The target is a bacterial transcriptional regulator of the Rrf2 family.

Target sequence: MKVSTKGRYGLRIMVELAVHHGSGPVQVTTIAQNQQLPGKYIHVLVGGLKAAGLVTAVRGPNGGIELAREPRSITPLDVVEALEGRISAADCTLDPALCGRAADCVTRDVWCELAAAMETALRRHTLADLAERIKAGGGAAYVI

Starting binder sequence: DYYKEIIDFLLEYLMEAWEEHPNLTMADAQDLLDQIERMKQQFEDGGYSDAEIEREVDDFIRRVRSIAQ

Backbone model:
Amino acid sequence: MKVSTKGRYGLRIMVELAVHHGSGPVQVTTIAQNQQLPGKYIHVLVGGLKAAGLVTAVRGPNGGIELAREPRSITPLDVVEALEGRISAADCTLDPALCGRAADCVTRDVWCELAAAMETALRRHTLADLAERIKAGGGAAYVI
Amino acid sequence: DYYKEIIDFLLEYLMEAWEEHPNLTMADAQDLLDQIERMKQQFEDGGYSDAEIEREVDDFIRRVRSIAQ
């Protein structure tokens, strides 16, 4: 199991927007330079983030992208689900009453535990928490 | 829609290849992302059979592999 480039790069974009929150919109070219990502891929990801209500686009020469709500109200789980869909294992949705074999029910529990652990980890901190860590480190981890 | 799943696959395929292969430059990635956008538009406009869509996908993957080598 791996988190796709959508989830990984989407989170990096959102954290950068959280770092700049309150200082005006951030241009896509700035995000592309800071994160070392193709600008056209950033446009793709911003489309998904905007559709989920996580960012807004501001038009004009002083425009760019900004968070649609407070960084303390946004978690990495919100970002991953916006771009990847609901975190779940296929077997986690199997109806226990319809398990054809005992092994199917037992293995389902393993995948449900994994999905819950992933959700717990991704909800542990907010974008505000992550932005504060970056600012406390003097910006040295900005590209990481 | 079938083509949306295809476009998502192509985007992930390209970005993973870009991460893994130094020969696939930032400029190459930008050009290939433009190609994916054109394919998306063509598929949305309709008129493509499943076989035609699959041919376009195979051609794209071959192009990425050729550049990455």

All structures and binding effects here are model predictions, and experiments might show something different.

Round 1 tries E12R/L33E, which is predicted to weaken binding sharply. In the starting design, E12 on binder helix 1 rests against target S4 and T5 and hydrogen-bonds to T5, including its backbone. L33 on helix 2 lies against target P38, K40 and Y41. The variant cannot be placed reliably on the target. Reversing one charge and putting another on a largely nonpolar patch could each be responsible.

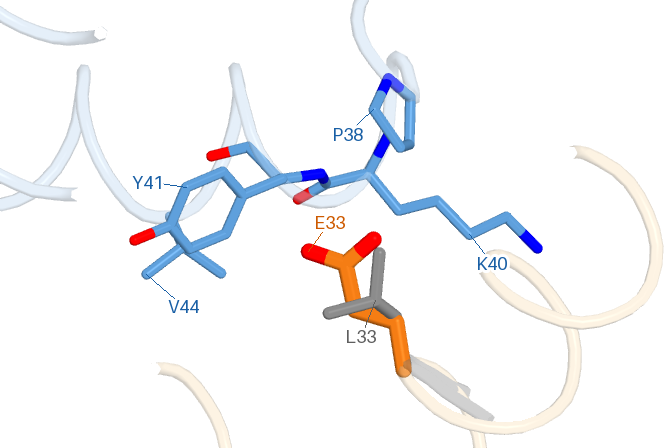
L33E laid onto the earlier design's pose near target P38, K40, Y41 and V44, with the old side chain gray, the new one orange and target residues blue. Only one of the repeated predictions is pictured each time, with dashes for its possible hydrogen bonds; the text follows the consensus of the predictions, so the two can differ.

Round 2 makes the swaps M15L/M26W, and the model finds binding much less likely. Binder M15 reaches target T5, Y9, P38 and Y41, while M26 covers target L37 and P38. No dependable binding arrangement emerges after the swaps. Methionine is slender and flexible, so branched leucine or bulky tryptophan may fit these spaces poorly.

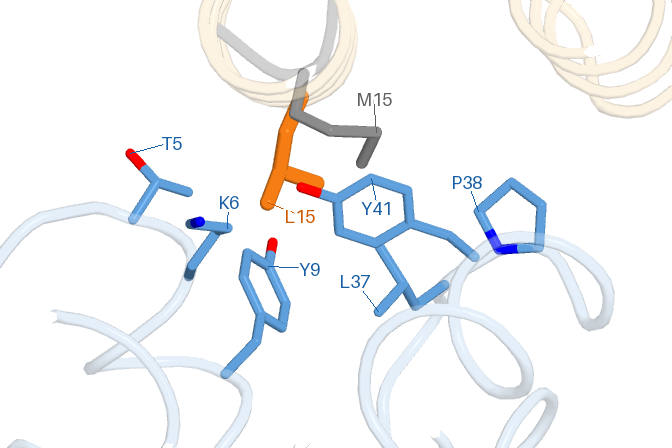
M15L with target T5, K6, Y9, L37, P38 and Y41.

D8S/E19D, in round 3, is expected to hurt badly. Binder position 8 only grazes target K6, before and after. D19 keeps what E19 had: a salt bridge to target R8, plus a hydrogen bond and close contact with Y9. These unchanged contacts do not explain the drop.

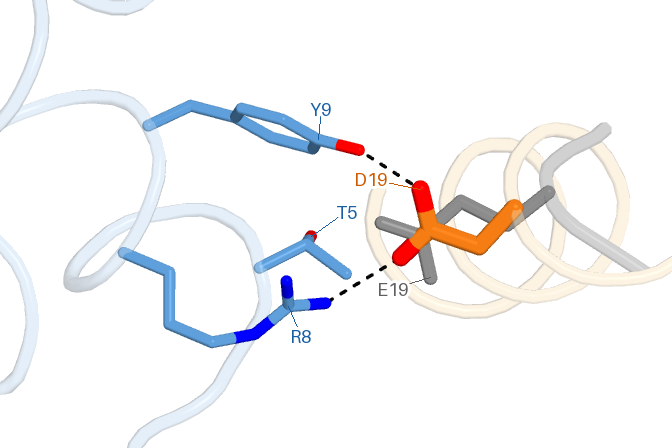
E19D with target T5, R8 and Y9.

Round 4 tests E12D/E19A, which is predicted to weaken binding. The shorter D12 still hydrogen-bonds to target T5 but no longer nestles against S4 and T5. A19 gives up the R8 salt bridge and the Y9 hydrogen bond, merely brushing Y9, and binder W18 loses touch with target L37. Both shortened side chains shed contacts, so both may share the cost.

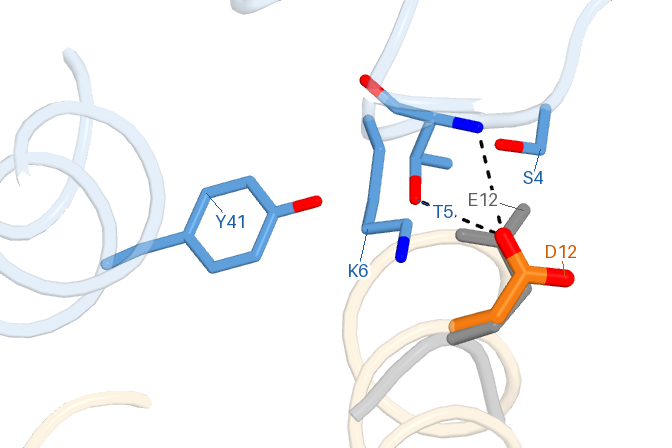
E12D with target S4, T5, K6 and Y41.

With E12D/M26Q in round 5, binding is less likely, by the model. D12 again keeps the hydrogen bonds without the snug fit, and the polar Q26 holds target P38 but lets go of L37. Elsewhere, binder W18 gains a hydrogen bond to the backbone of target Q36, A29 meets P38 as Q30 leaves it, and binder K4 comes near the like-charged target K6. Lost nonpolar contact and added repulsion plausibly outweigh the gains.

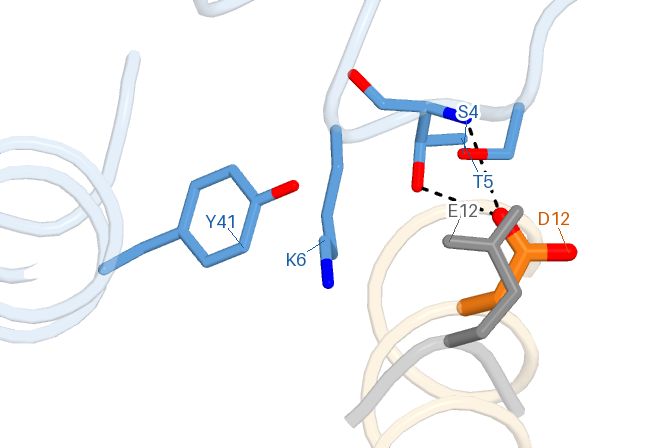
E12D beside target S4, T5, K6 and Y41.

Round 6 brings the binder swaps K40E/E54L, which are expected to help. Neither position, on helix 2 and helix 3 respectively, makes steady contact with the target before or after, so direct contacts offer no explanation. The swaps might steady the binder's fold, or its more negative charge might suit a site rich in lysine and arginine. This variant becomes the incumbent, and both swaps carry forward.

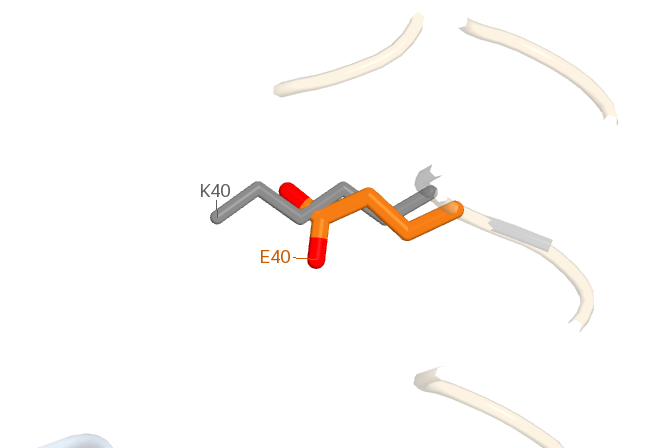
Binder K40E, with no target residue close enough to draw.

For L11V/M15H in round 7, the prediction is much weaker binding. In the incumbent, L11 just skims target Y41 and V44, while M15 lies among T5, Y9, P38 and Y41. The model cannot settle on a complex for the variant. Histidine is more polar and rigid than methionine, and valine is less favorable in a helix than leucine, so fit or folding could suffer.

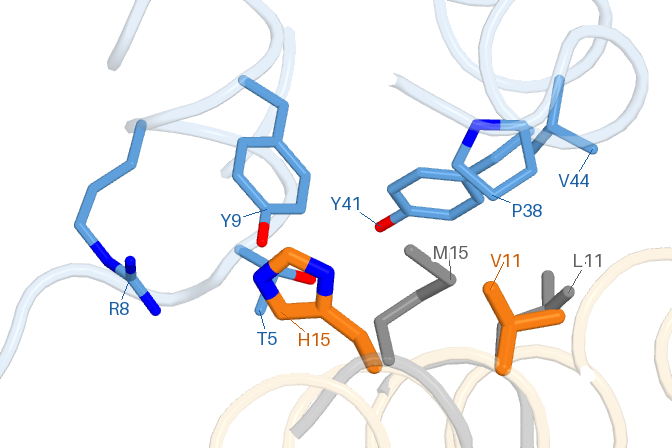
M15H and L11V laid onto the earlier design's pose, with target T5, R8, Y9, P38, Y41 and V44.

Round 8 tries Q30Y/L33Q, and binding becomes far less likely, by the model. The incumbent's Q30 leans on target P38 and hydrogen-bonds to the backbone of target K40, where a loop leads into a helix. The variant's position is uncertain. Tyrosine may be too large to make that bond, while glutamine at 33 brings a polar amide to the rings of target P38 and Y41.

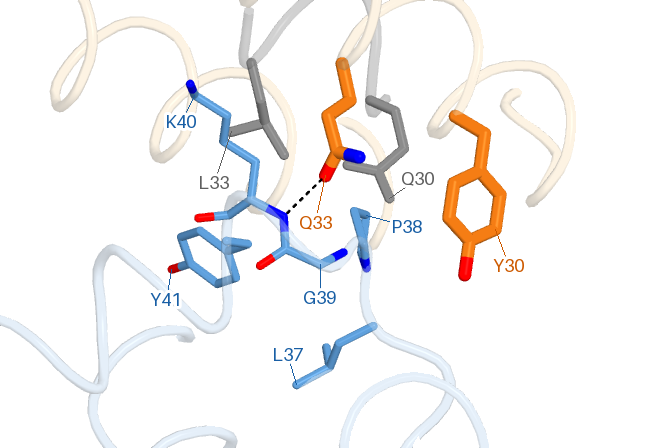
L33Q and Q30Y with target L37, P38, G39, K40 and Y41.

In round 9, E12R/E16A is expected to hurt severely. Binder E16 forms a salt bridge with target K2 in the starting design, but only brushes K2 and T5 in the incumbent. E12 is far more engaged, which makes it the stronger suspect, although the variant yields no trustworthy complex to inspect. Arginine cannot accept hydrogen bonds as glutamate does, and it brings positive charge toward target K6.

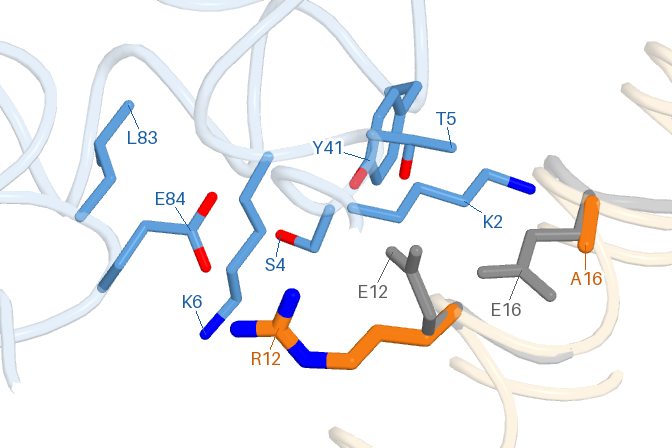
E12R and E16A laid onto the earlier design's pose, with target K2, S4, T5, K6, Y41, L83 and E84.

Round 10 introduces M26R/D34E, for a large predicted weakening of binding. In the incumbent, M26 spreads across target Q36, L37 and P38, and D34 forms a salt bridge with target K40. The variant finds no clear seat on the target. Glutamate preserves the charge at 34, so a charged arginine against leucine and proline seems the likelier problem, though the swaps are not tested apart.

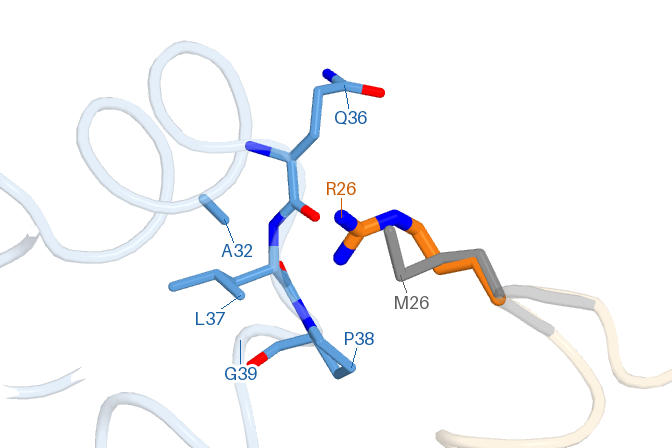
M26R laid onto the earlier design's pose, with target A32, Q36, L37, P38 and G39.

E12D/W18Y in round 11 makes binding less likely, by the model. D12 shows its familiar loss of close fit against target S4 and T5. Y18 keeps tryptophan's contact with target P38 and adds a hydrogen bond to the Q36 backbone, but no longer covers L37. Binder M15 also slips off P38, and Q30 loses its bond to the target K40 backbone. The new hydrogen bond apparently cannot make up for a looser interface.

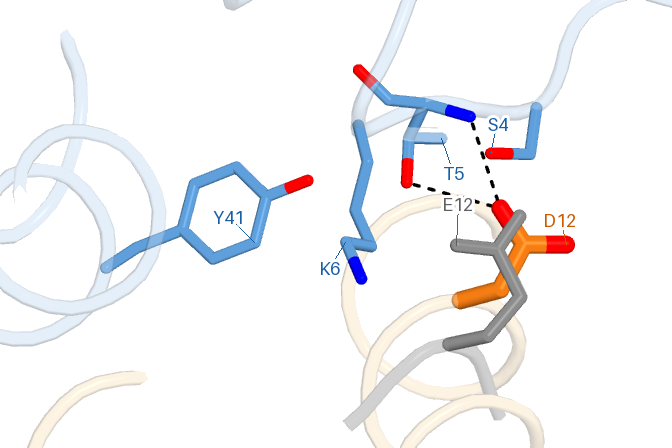
E12D near target S4, T5, K6 and Y41.

Round 12 tests Q30M/E37N, which is predicted to weaken binding greatly. Both of the incumbent's residues hold target K40, Q30 through a backbone hydrogen bond and E37 through a salt bridge. Methionine lacks the amide and asparagine lacks the charge. Removing both links together may be why the model cannot place this variant with any assurance.

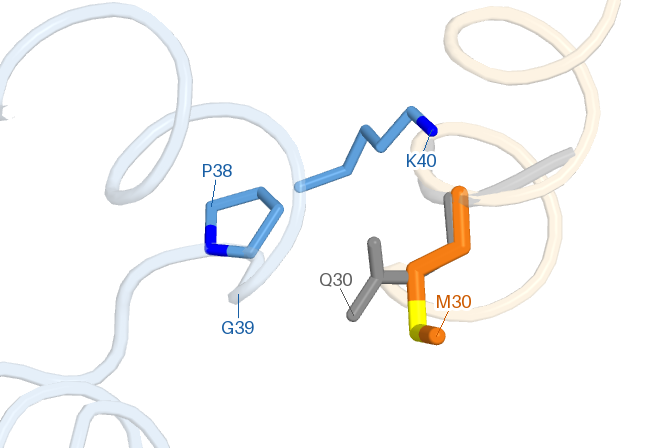
Q30M laid onto the earlier design's pose, with target P38, G39 and K40.

The swaps in round 13 are E12Q/L33F, and they are expected to do major harm. They look conservative, yet the contacts with target S4 and T5 and with P38, K40 and Y41 give way to an unreliable arrangement. Glutamine keeps glutamate's length without its charge, and phenylalanine is nonpolar like leucine but larger and flatter. Charge may matter at 12, shape at 33, or both.

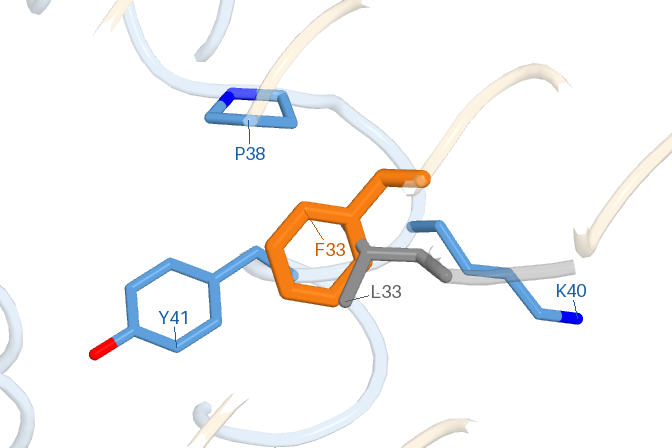
L33F with target P38, K40 and Y41.

Round 14 pairs E12F/Q30Y, and the model rates binding as far less likely. Both original side chains hydrogen-bond to the target's backbone, E12 at T5 and Q30 at K40. With rings in their place, no convincing complex forms. Exposed backbone usually needs a well-placed polar partner, which added bulk probably cannot replace.

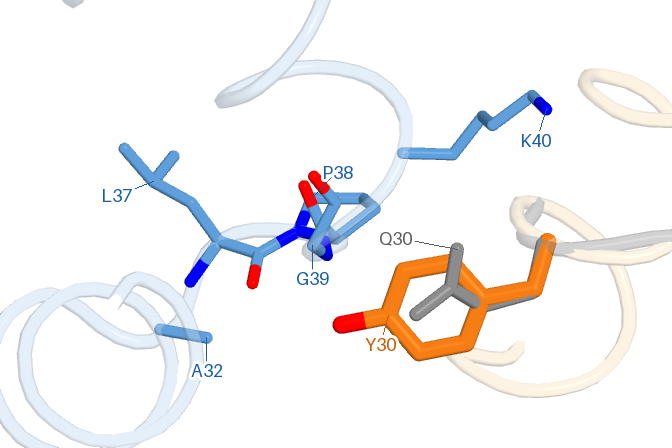
Q30Y laid onto the earlier design's pose, with target A32, L37, P38, G39 and K40.

A29L/L33N, in round 15, is predicted to weaken binding substantially. The incumbent's A29 lightly touches target P38, one helical turn from where L33 meets P38, K40 and Y41. How the variant would sit is unclear. Leucine at 29 could crowd the proline, and the short, polar asparagine is a poor stand-in for leucine at 33.

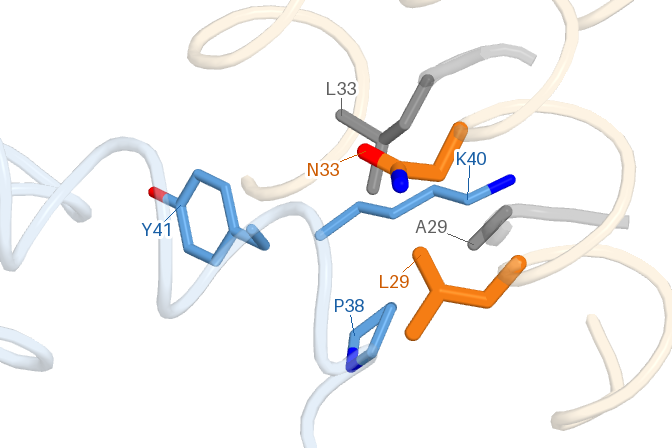
L33N and A29L with target P38, K40 and Y41.

Round 16 makes the swaps A17S/Q30E, which are predicted to strengthen binding. Binder position 17 has no steady target contact either way. E30 keeps glutamine's contact with target P38 and its hydrogen bond to the K40 backbone, and adds one to the G39 backbone. These residues begin a target helix, where free backbone NH groups and a partial positive charge suit a carboxylate. That is a plausible source of the gain, although A17S may contribute. Both swaps join the incumbent.

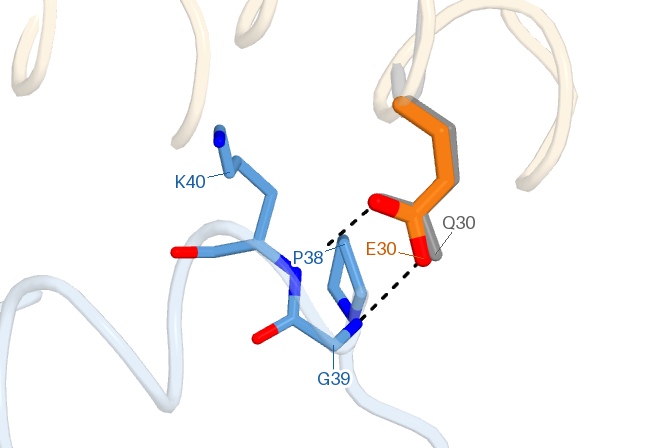
Q30E with target P38, G39 and K40.

In round 17, Y2F/Q42R is expected to leave binding about the same. These positions, on binder helices 1 and 2, have no lasting contact with the target in either form, which fits the neutral result. The incumbent stays.

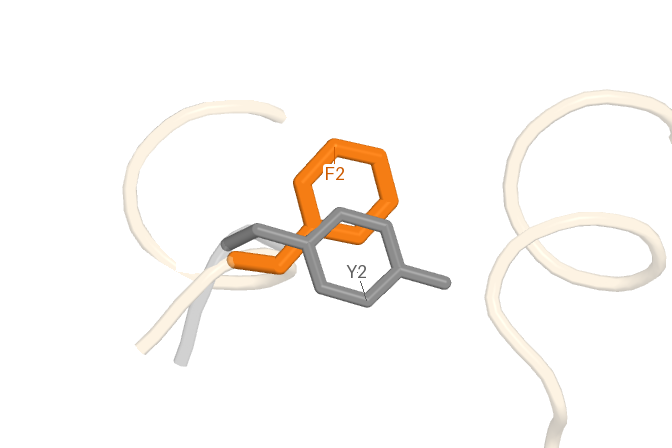
Y2F, with no target residue close enough to draw.

The best design overall is the one from round 16, carrying A17S/Q30E/K40E/E54L. By the model it is far more likely to bind than the starting design, and its interface is predicted with confidence.

Final binder sequence: DYYKEIIDFLLEYLMESWEEHPNLTMADAEDLLDQIERMEQQFEDGGYSDAEILREVDDFIRRVRSIAQ

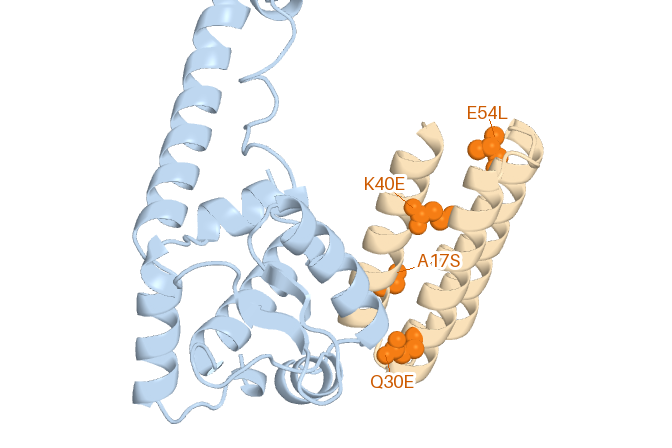
The whole final complex, with the target pale blue, the binder pale orange and side chains that differ from the start as orange spheres.

For this target, the predictions favor a nonpolar center edged with acidic side chains. The center is binder M15 among target T5, Y9, P38 and Y41, W18 and M26 over L37 and P38, and L33 against P38, K40 and Y41. Flexible methionines, a broad tryptophan and a medium-sized leucine appear to suit these places. Around them, the favored design has glutamate at 12 for target S4 and T5, at 19 for R8 and Y9, and at 30 for the backbone of G39 and K40. Binder E16 and D34 add salt bridges to target K2 and K40.

The predictions disfavor shortening E12 or E19, giving up the negative charge at 12, placing tyrosine or methionine at 30, and putting polar or bulkier residues at 15, 26 or 33. Even leucine for M15 belongs to a variant predicted to bind much more weakly. Because every swap comes paired with another, these preferences are inferred from patterns. Positions away from the interface are also worth exploring, since a pair of swaps there is predicted to strengthen binding without touching the target.